The target is UPF0235 protein G4O19_03500 from a Dehalococcoidia bacterium.

Target sequence: MSVQRAVISIRVIPNATKNEIAGFAGNVLRVKIAAPPVKGKANEELLDFLCRLLAVDQNRISIIRGHTARNKVIAIDGISKQSATELLLSGQDKQADCHLLP

Starting nanobody (VHH), numbered sequentially along the chain: QVQLVESGGGVVQAGGSLRLSCAASGSISKLWVMAWYRQAPGNVRRLVAAIYISDGSTNYEDSVRGRFTISRDNAENTVSLQMNSLKPEDTAIYYCNVLYRDRRTGSRRHSWGQGTQVTVSS

Backbone model:
């Protein structure tokens, strides 16, 4: 049973004007989230944003460390680290103020 | 700009097989994901299977794992879904989806097919 799992270290920057990928600093992906850092709102918005970028169902993605911290570790089942990284970085496209579309 | 042509749906008895196919064409500078989603009446559209183009890795909904196989034809930007051991609960409209970078705008975009009906009778 070989289910691939990608594990990504993330730094969340809450209270942003829009969701966006700010790039890697070392091995940590910086992610701006348009939600306050309270009562799981930023976590919900973060996971929704990542699911759209990665083309995975929300039941495949979870926070495995740092649930209440800005530094988090996210696990995604069913995707390689390589594919996850490429798709996450696709969200950095600054042309035409790129944002997620359905 | 991106056009998706789906085929292969139909009516089949439980235990049977169908193969869906989807060809993508248009202004694509980068193709990241080809996927199949499905929507049963009264339900939301949900992911069935995805193939990630950079390394060929695949992702399946739990209920179809081991029964469905997503595959890609390198020559045509074509994705197929082989559906074996079909069950009545697999009855749905199946939609092809591609996630790509639009050559003209550089923007990350999804495109959807028109959908193809799969009906599994008991």
């Amino acid at each position: 049973m070989s289910v691939q799992r990608a594990v990504i270290s993330i730094r969340v920057i809450p209270n942003a004007t829009k969701n966006e990928i700010a790039g890697f600093a070392g091995n940590v992906l910086r992610v701006k989230i348009a939600a306050p850092p309270v009562k799981g709102k930023a976590n919900e918005e973060l996971l929704d944003f990542l699911c759209r970028l990665l083309a995975v169902d929300q039941n495949r993605i979870s926070i495995i460390r740092g649930h209440t911290a800005r530094n988090k570790v996210i696990a995604i089942d069913g995707i390689s680290k390589q594919s996850a990284t490429e798709l996450l970085l696709s969200g950095q496209d600054k042309q035409a103020d790129c944002h997620l579309l359905p | 700009q991106v056009q998706l042509v789906e085929s292969g749906g139909g009516v089949v008895q439980a235990g049977g097989s169908l193969r869906l196919s989807c060809a993508a064409s248009g202004s694509i500078s980068k193709l990241w994901v080809m996927a199949w989603y499905r929507q049963a009446p009264g339900n939301v559209r949900r992911l069935v299977a995805a193939i990630y183009i950079s390394d060929g890795s695949t992702n399946y909904e739990d209920s179809v794992r081991g029964r469905f196989t997503i595959s890609r034809d390198n020559a045509e930007n074509t994705v197929s879904l082989q559906m074996n051991s079909l069950k009545p609960e697999d009855t749905a409209i199946y939609y092809c989806n591609v996630l790509y970078r639009d050559r003209r705008t550089g923007s990350r975009r999804h495109s959807w097919g028109q959908g193809t009906q799969v009906t599994v009778s008991s």

All structures and effects described here are computed, with each design judged at its predicted interface, and none is measured.

The mutant S54A/R101F ranks far lower than the starting design. In CDR2, the S54 hydroxyl hydrogen-bonds to target S83 and E86, which alanine cannot do. In CDR3, R101 only grazes target D93, and phenylalanine removes its positive charge. The mutant has no reliable predicted pose, so the two effects cannot be separated.

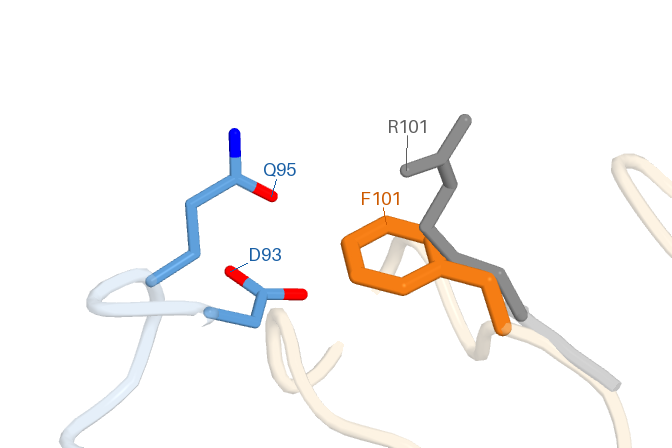
R101F laid onto the earlier pose near target D93 and Q95, with the old side chain gray, the new one orange and target residues blue. Only one of the repeated predictions is pictured each time, with dashes for its possible hydrogen bonds; the text follows the consensus of the predictions, so the two can differ.

For K30R/L99A, the predicted effect is strongly negative. K30 in CDR1 forms a salt bridge with target E86, while L99 in CDR3 lightly touches target L53 and L87. Arginine keeps the charge in a different shape, and alanine removes most of a hydrophobic side chain. Either could matter, but the complex is too uncertain to show which.

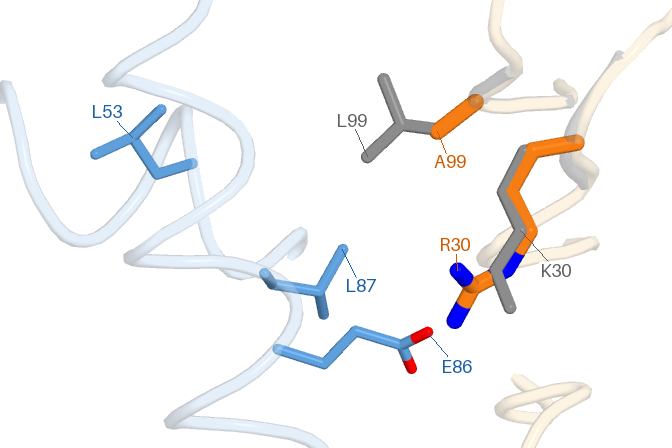
K30R/L99A laid onto the earlier pose, with target L53, E86 and L87.

Y52D/S54R/D55Y, all in CDR2, gives a large predicted loss. Y52 rests against target I79 and L87 and hydrogen-bonds to the backbone of target L54 and A55, while binder D55 bonds to target S80 and S83. No convincing pose remains. Plausibly, aspartate suits the hydrophobic patch poorly, and the bulky residues at 54 and 55 disrupt the short polar contacts beside it.

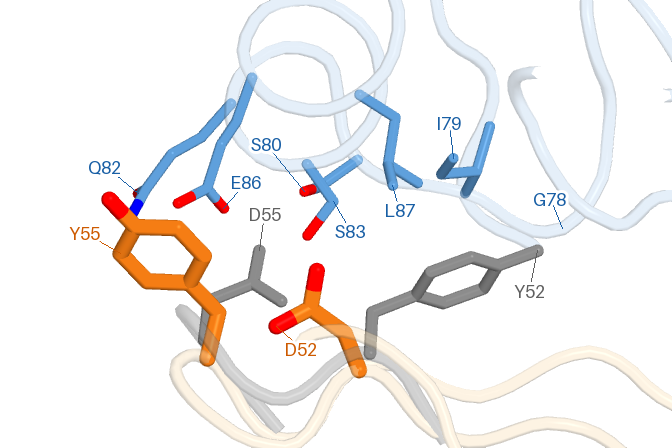
Y52D and D55Y on the earlier pose, with target I79, S80, S83 and L87.

D55R/S107F is far inferior by the score and cannot be placed reliably on the target. S107 in CDR3 only brushes target D93 and Q95, so D55 has more to lose. Its carboxylate can accept hydrogen bonds from the two target serines, whereas arginine is a long, positive donor. The exposed bulk of F107 may also contribute.

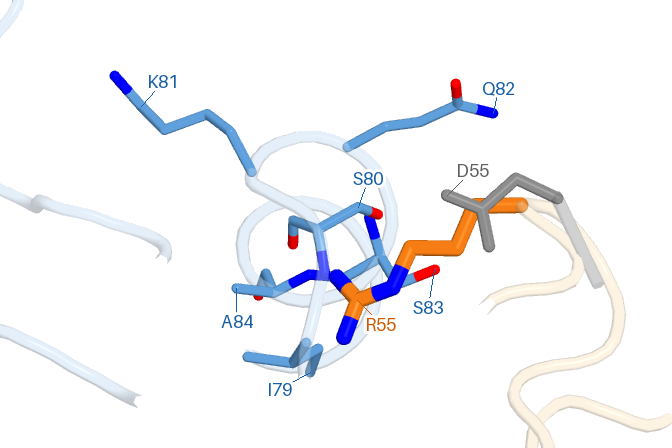
D55R on the earlier pose, with target S80, Q82 and S83.

D55N/N59L is predicted to be strongly deleterious. Asparagine keeps the size of D55 but lacks its charge, which may weaken the bonds to target S80 and S83. N59 in CDR2 lies against target G78, and leucine makes that side chain nonpolar. With the pose unresolved, neither change can be singled out.

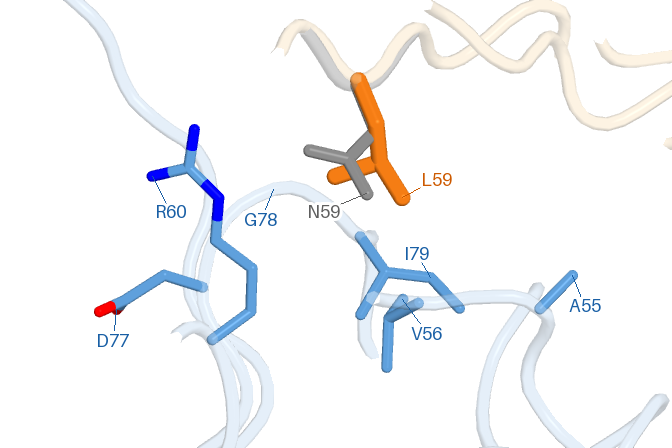
N59L on the earlier pose, with target V56, G78 and I79.

Y52F/S54A/R109E ranks higher than the starting design. F52 gives up the tyrosine's hydrogen bonds to the target backbone, but stays against target I79 and L87 and adds packing on S83. A54 loses the serine's hydrogen bonds and only skims target Q82, S83 and E86. In CDR3, R109 has no steady contact, and E109 just reaches target C98.

Packing at 52 may count for more than the lost bonds, though the contacts do not settle which change helps. S54A also appears in the far weaker S54A/R101F, so its effect evidently depends on its partners. This mutant becomes the best design so far, and all three changes are carried forward.

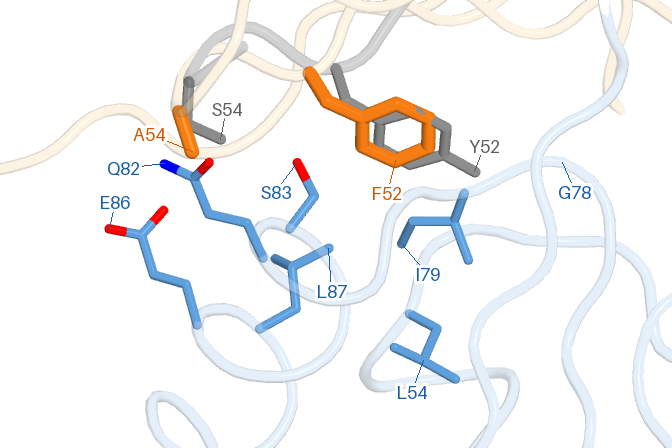
Y52F/S54A with target I79, S83, E86 and L87.

With F52Y/A54G, the predicted effect is negative. Y52 recovers the hydrogen bonds to the backbone of target L54 and A55 and keeps the ring's packing, while G54 loses a faint contact with target S83. Restoring those bonds is therefore not enough to improve this mutant. Glycine may loosen CDR2, or the hydroxyl may cost more to bury than it returns.

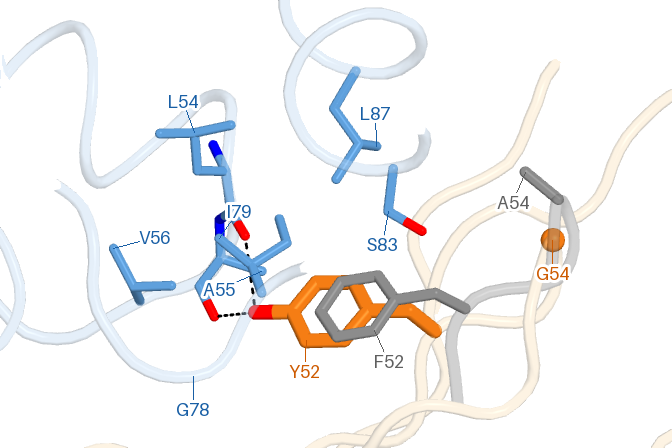
F52Y/A54G with target L54, A55, I79, S83 and L87.

F52H/R108Y ranks far below the best design so far, with no dependable pose. Histidine puts a smaller, polar ring against target I79 and L87. R108 in CDR3 lies along target L53 and S90, hydrogen-bonding to S90 and the L53 backbone. Tyrosine probably cannot reproduce that arrangement, so two contact sites are disturbed together.

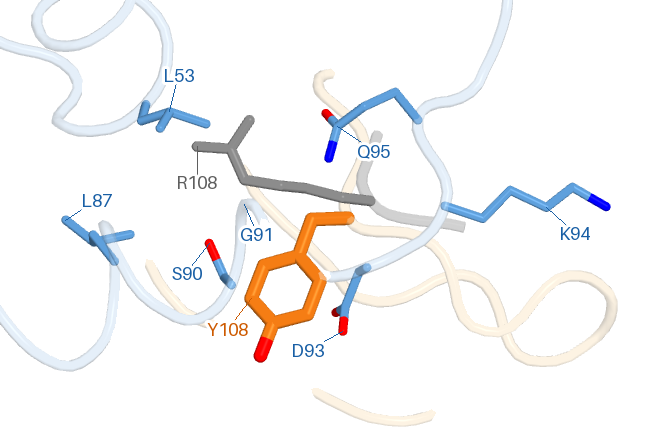
R108Y on the earlier pose, with target L53, S90 and D93.

A large predicted loss follows from D55H/R101N/E109L. Histidine replaces the carboxylate that bonds to target S80 and S83. R101 now forms a salt bridge with target D93, which neutral asparagine cannot keep, while E109 has little contact to lose. The lost charges at 55 and 101 are likely causes, although the mutant's placement is too uncertain to confirm this.

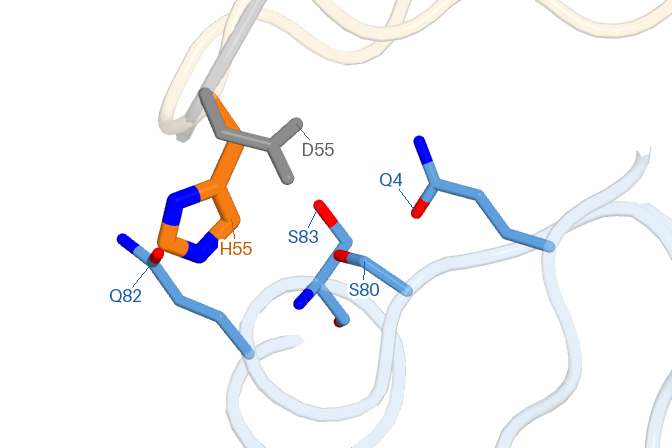
D55H on the earlier pose, with target S80, Q82 and S83.

N59H/R108K is much inferior by the score and yields no trustworthy complex. Histidine adds bulk against target G78. Lysine keeps the charge at 108 but lacks arginine's flat guanidinium group, which can donate hydrogen bonds in several directions. The contacts with target L53 and S90 may need that geometry, though N59H could also be responsible.

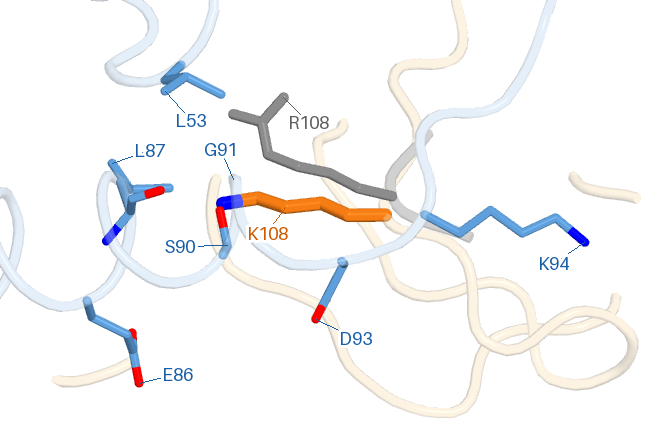
R108K on the earlier pose, with target L53, S90 and G91.

V33I/A54G/G106A ranks much lower. V33 in CDR1 sits against target A55 and L87, where isoleucine's extra carbon may not fit. Binder A54 makes only light contacts, as does G106 in CDR3, near target D93 and K94. Removing or adding a glycine can alter a loop's shape, but no clear pose emerges to explain the result.

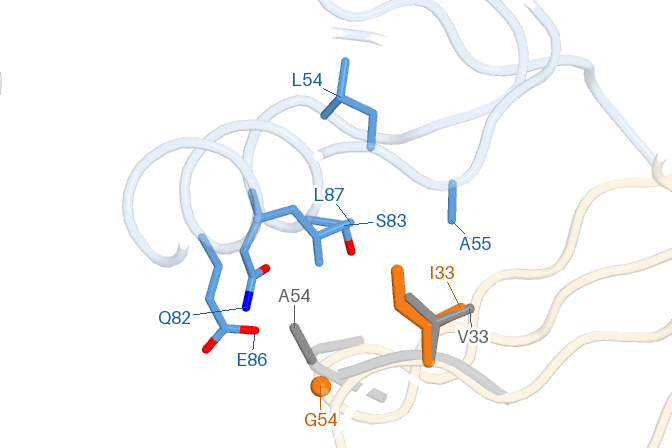
V33I/A54G on the earlier pose, with target A55, S83 and L87.

W32Y/L99N brings a predicted gain. In CDR1, Y32 covers target E86, L87 and S90, as the tryptophan does. N99 trades leucine's marginal contacts with target L53 and L87 for a hydrogen bond to target D93, a natural partner for an amide donor.

The pose also shifts. Binder Y37 now meets target L100, and binder L47 and A50 meet target P102. Meanwhile, V33 leaves target A55 and L87, and F52 loses contact with target L87. The gain could come from the new bond or from this wider rearrangement. Both changes join the best design so far.

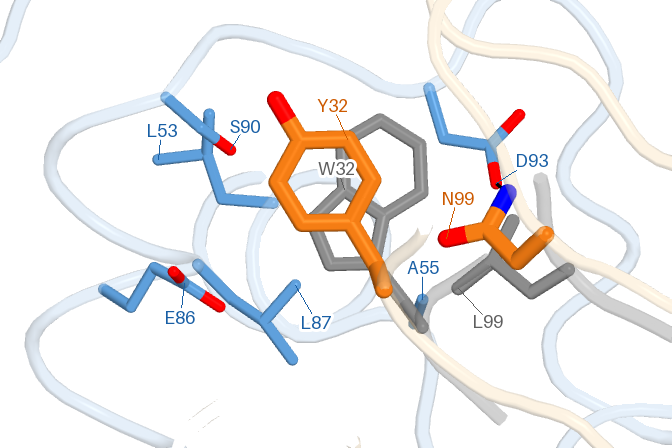
W32Y/L99N with target E86, L87, S90 and D93.

The predicted effect of N99Y/H110Y is strongly negative. N99 and H110, both in CDR3, hydrogen-bond to target D93, and H110 also leans on target L101. Tyrosine can donate a hydrogen bond, but from much farther out. Two large rings probably crowd this site, though the prediction offers no firm pose to check.

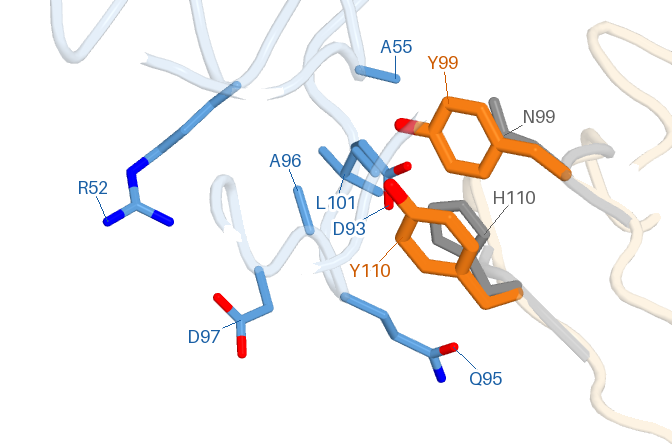
N99Y/H110Y on the earlier pose, with target D93, Q95 and L101.

Y32F/S107E is superior by the score. F32 keeps the packing on target L87 and S90 but no longer rests on E86. S107 only grazes target K94, and E107 has no steady contact. Elsewhere, F52 regains target L87, R108 packs against target Q92, and H110 moves from target L101 to Q95. Backbone hydrogen bonds from binder A54 to target Q82 and from R108 to target K94 are lost.

Having both phenylalanines against target L87 may be the advantage, but an indirect effect of E107 is also possible. Both changes are carried forward.

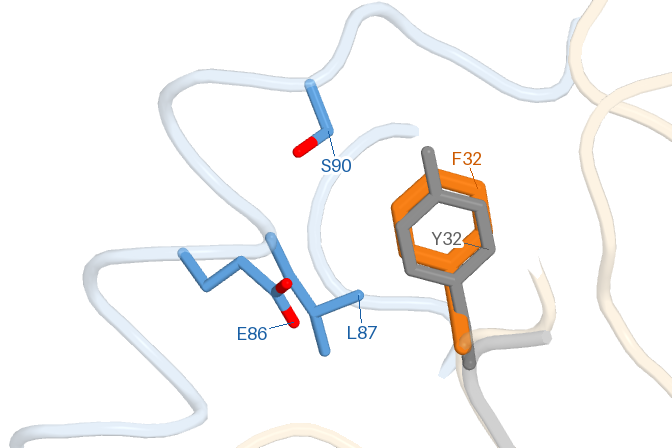
Y32F with target E86, L87 and S90.

A54V/N99L/R108D gives a large predicted loss and no credible pose. Valine adds bulk where A54 now sits against target E86, and leucine removes the N99 hydrogen bond to target D93. R108 by now bonds to the backbone of target L53, L87 and G91 and lies against Q92 and D93. Aspartate cannot donate those bonds and would probably be repelled by D93.

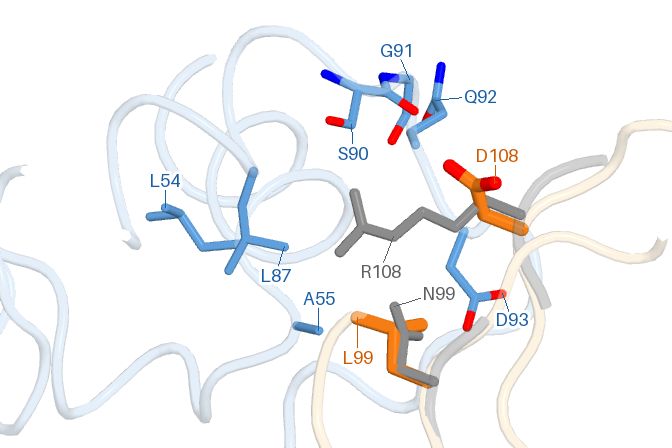
N99L and R108D on the earlier pose, with target L87, G91, Q92 and D93.

F52I/R101K is predicted to be highly deleterious, although both changes look conservative. F52 spans target V56, I79, S83 and L87, a surface that branched isoleucine may cover less well than a flat ring. R101 now hydrogen-bonds to the backbone of target S90, which the shorter lysine may not reach. The uncertain pose leaves both explanations open.

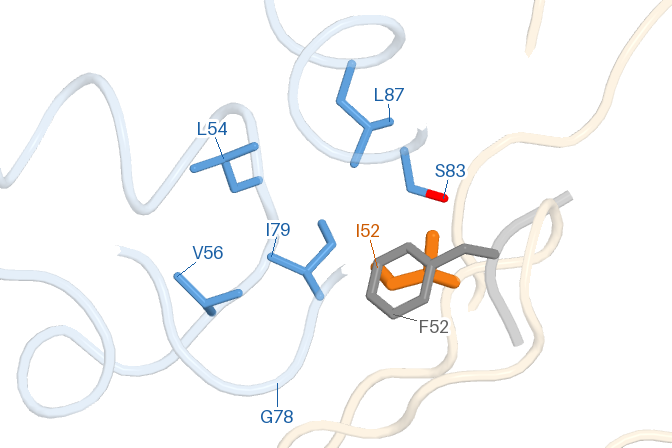
F52I with target V56, I79, S83 and L87.

F32L/F52T ranks far lower than the best design so far and has no well-defined pose. Both aromatic rings that touch target L87 are removed. Leucine stays hydrophobic but changes the shape facing target L87 and S90, and the small, polar threonine probably leaves much of the patch around target I79 uncovered.

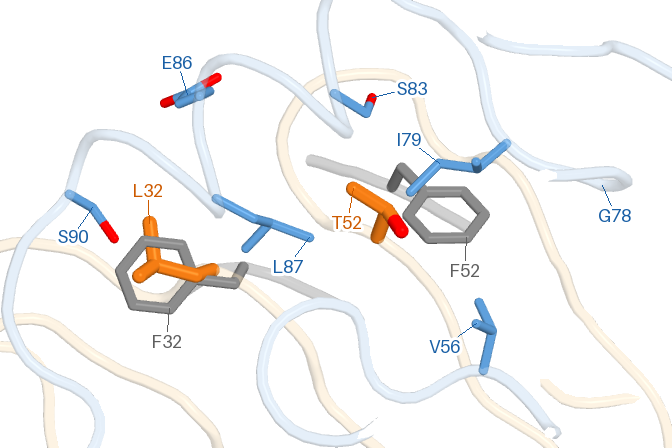
F32L/F52T with target V56, I79, L87 and S90.

The best design overall is W32F/Y52F/S54A/L99N/S107E/R109E. It ranks far higher than the start and has a confidently predicted interface.

Final sequence: QVQLVESGGGVVQAGGSLRLSCAASGSISKLFVMAWYRQAPGNVRRLVAAIFIADGSTNYEDSVRGRFTISRDNAENTVSLQMNSLKPEDTAIYYCNVNYRDRRTGEREHSWGQGTQVTVSS

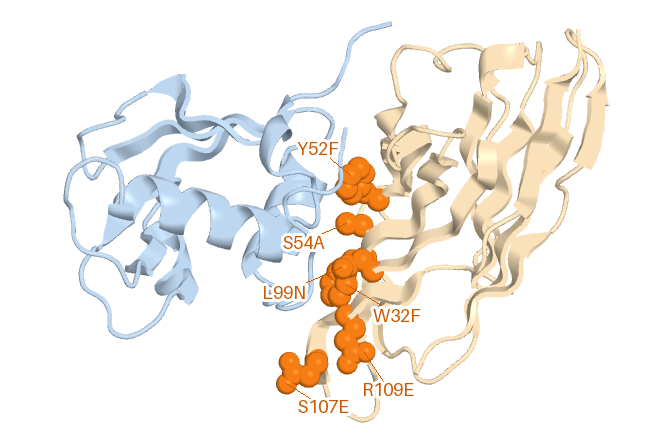
The final complex, with the target pale blue, the binder pale orange and side chains that differ from the start as orange spheres.

The predictions favor aromatic cover for the target's helical L87 and its neighbors, with binder F52 against target V56, I79, S83 and L87, and binder F32 against target L87 and S90. Around this patch, they favor alanine at 54, aspartate at 55 for target S80 and S83, lysine at 30 for target E86, and asparagine at 59 beside target G78. In CDR3, they favor N99 and H110 as compact hydrogen-bonding partners for target D93, and arginines at 101 and 108 to reach the target backbone. Framework Y37 and W112 add packing on target L100, while E107 and E109 have no clear interface role.

The predictions argue against nonaromatic residues or histidine at binder position 52, glycine or bulk at 54, tyrosines at 99 and 110, and replacing D55, R101 or R108, even with similar residues. Every mutant combines several changes, so these preferences are inferred from combinations and none is established for a single position.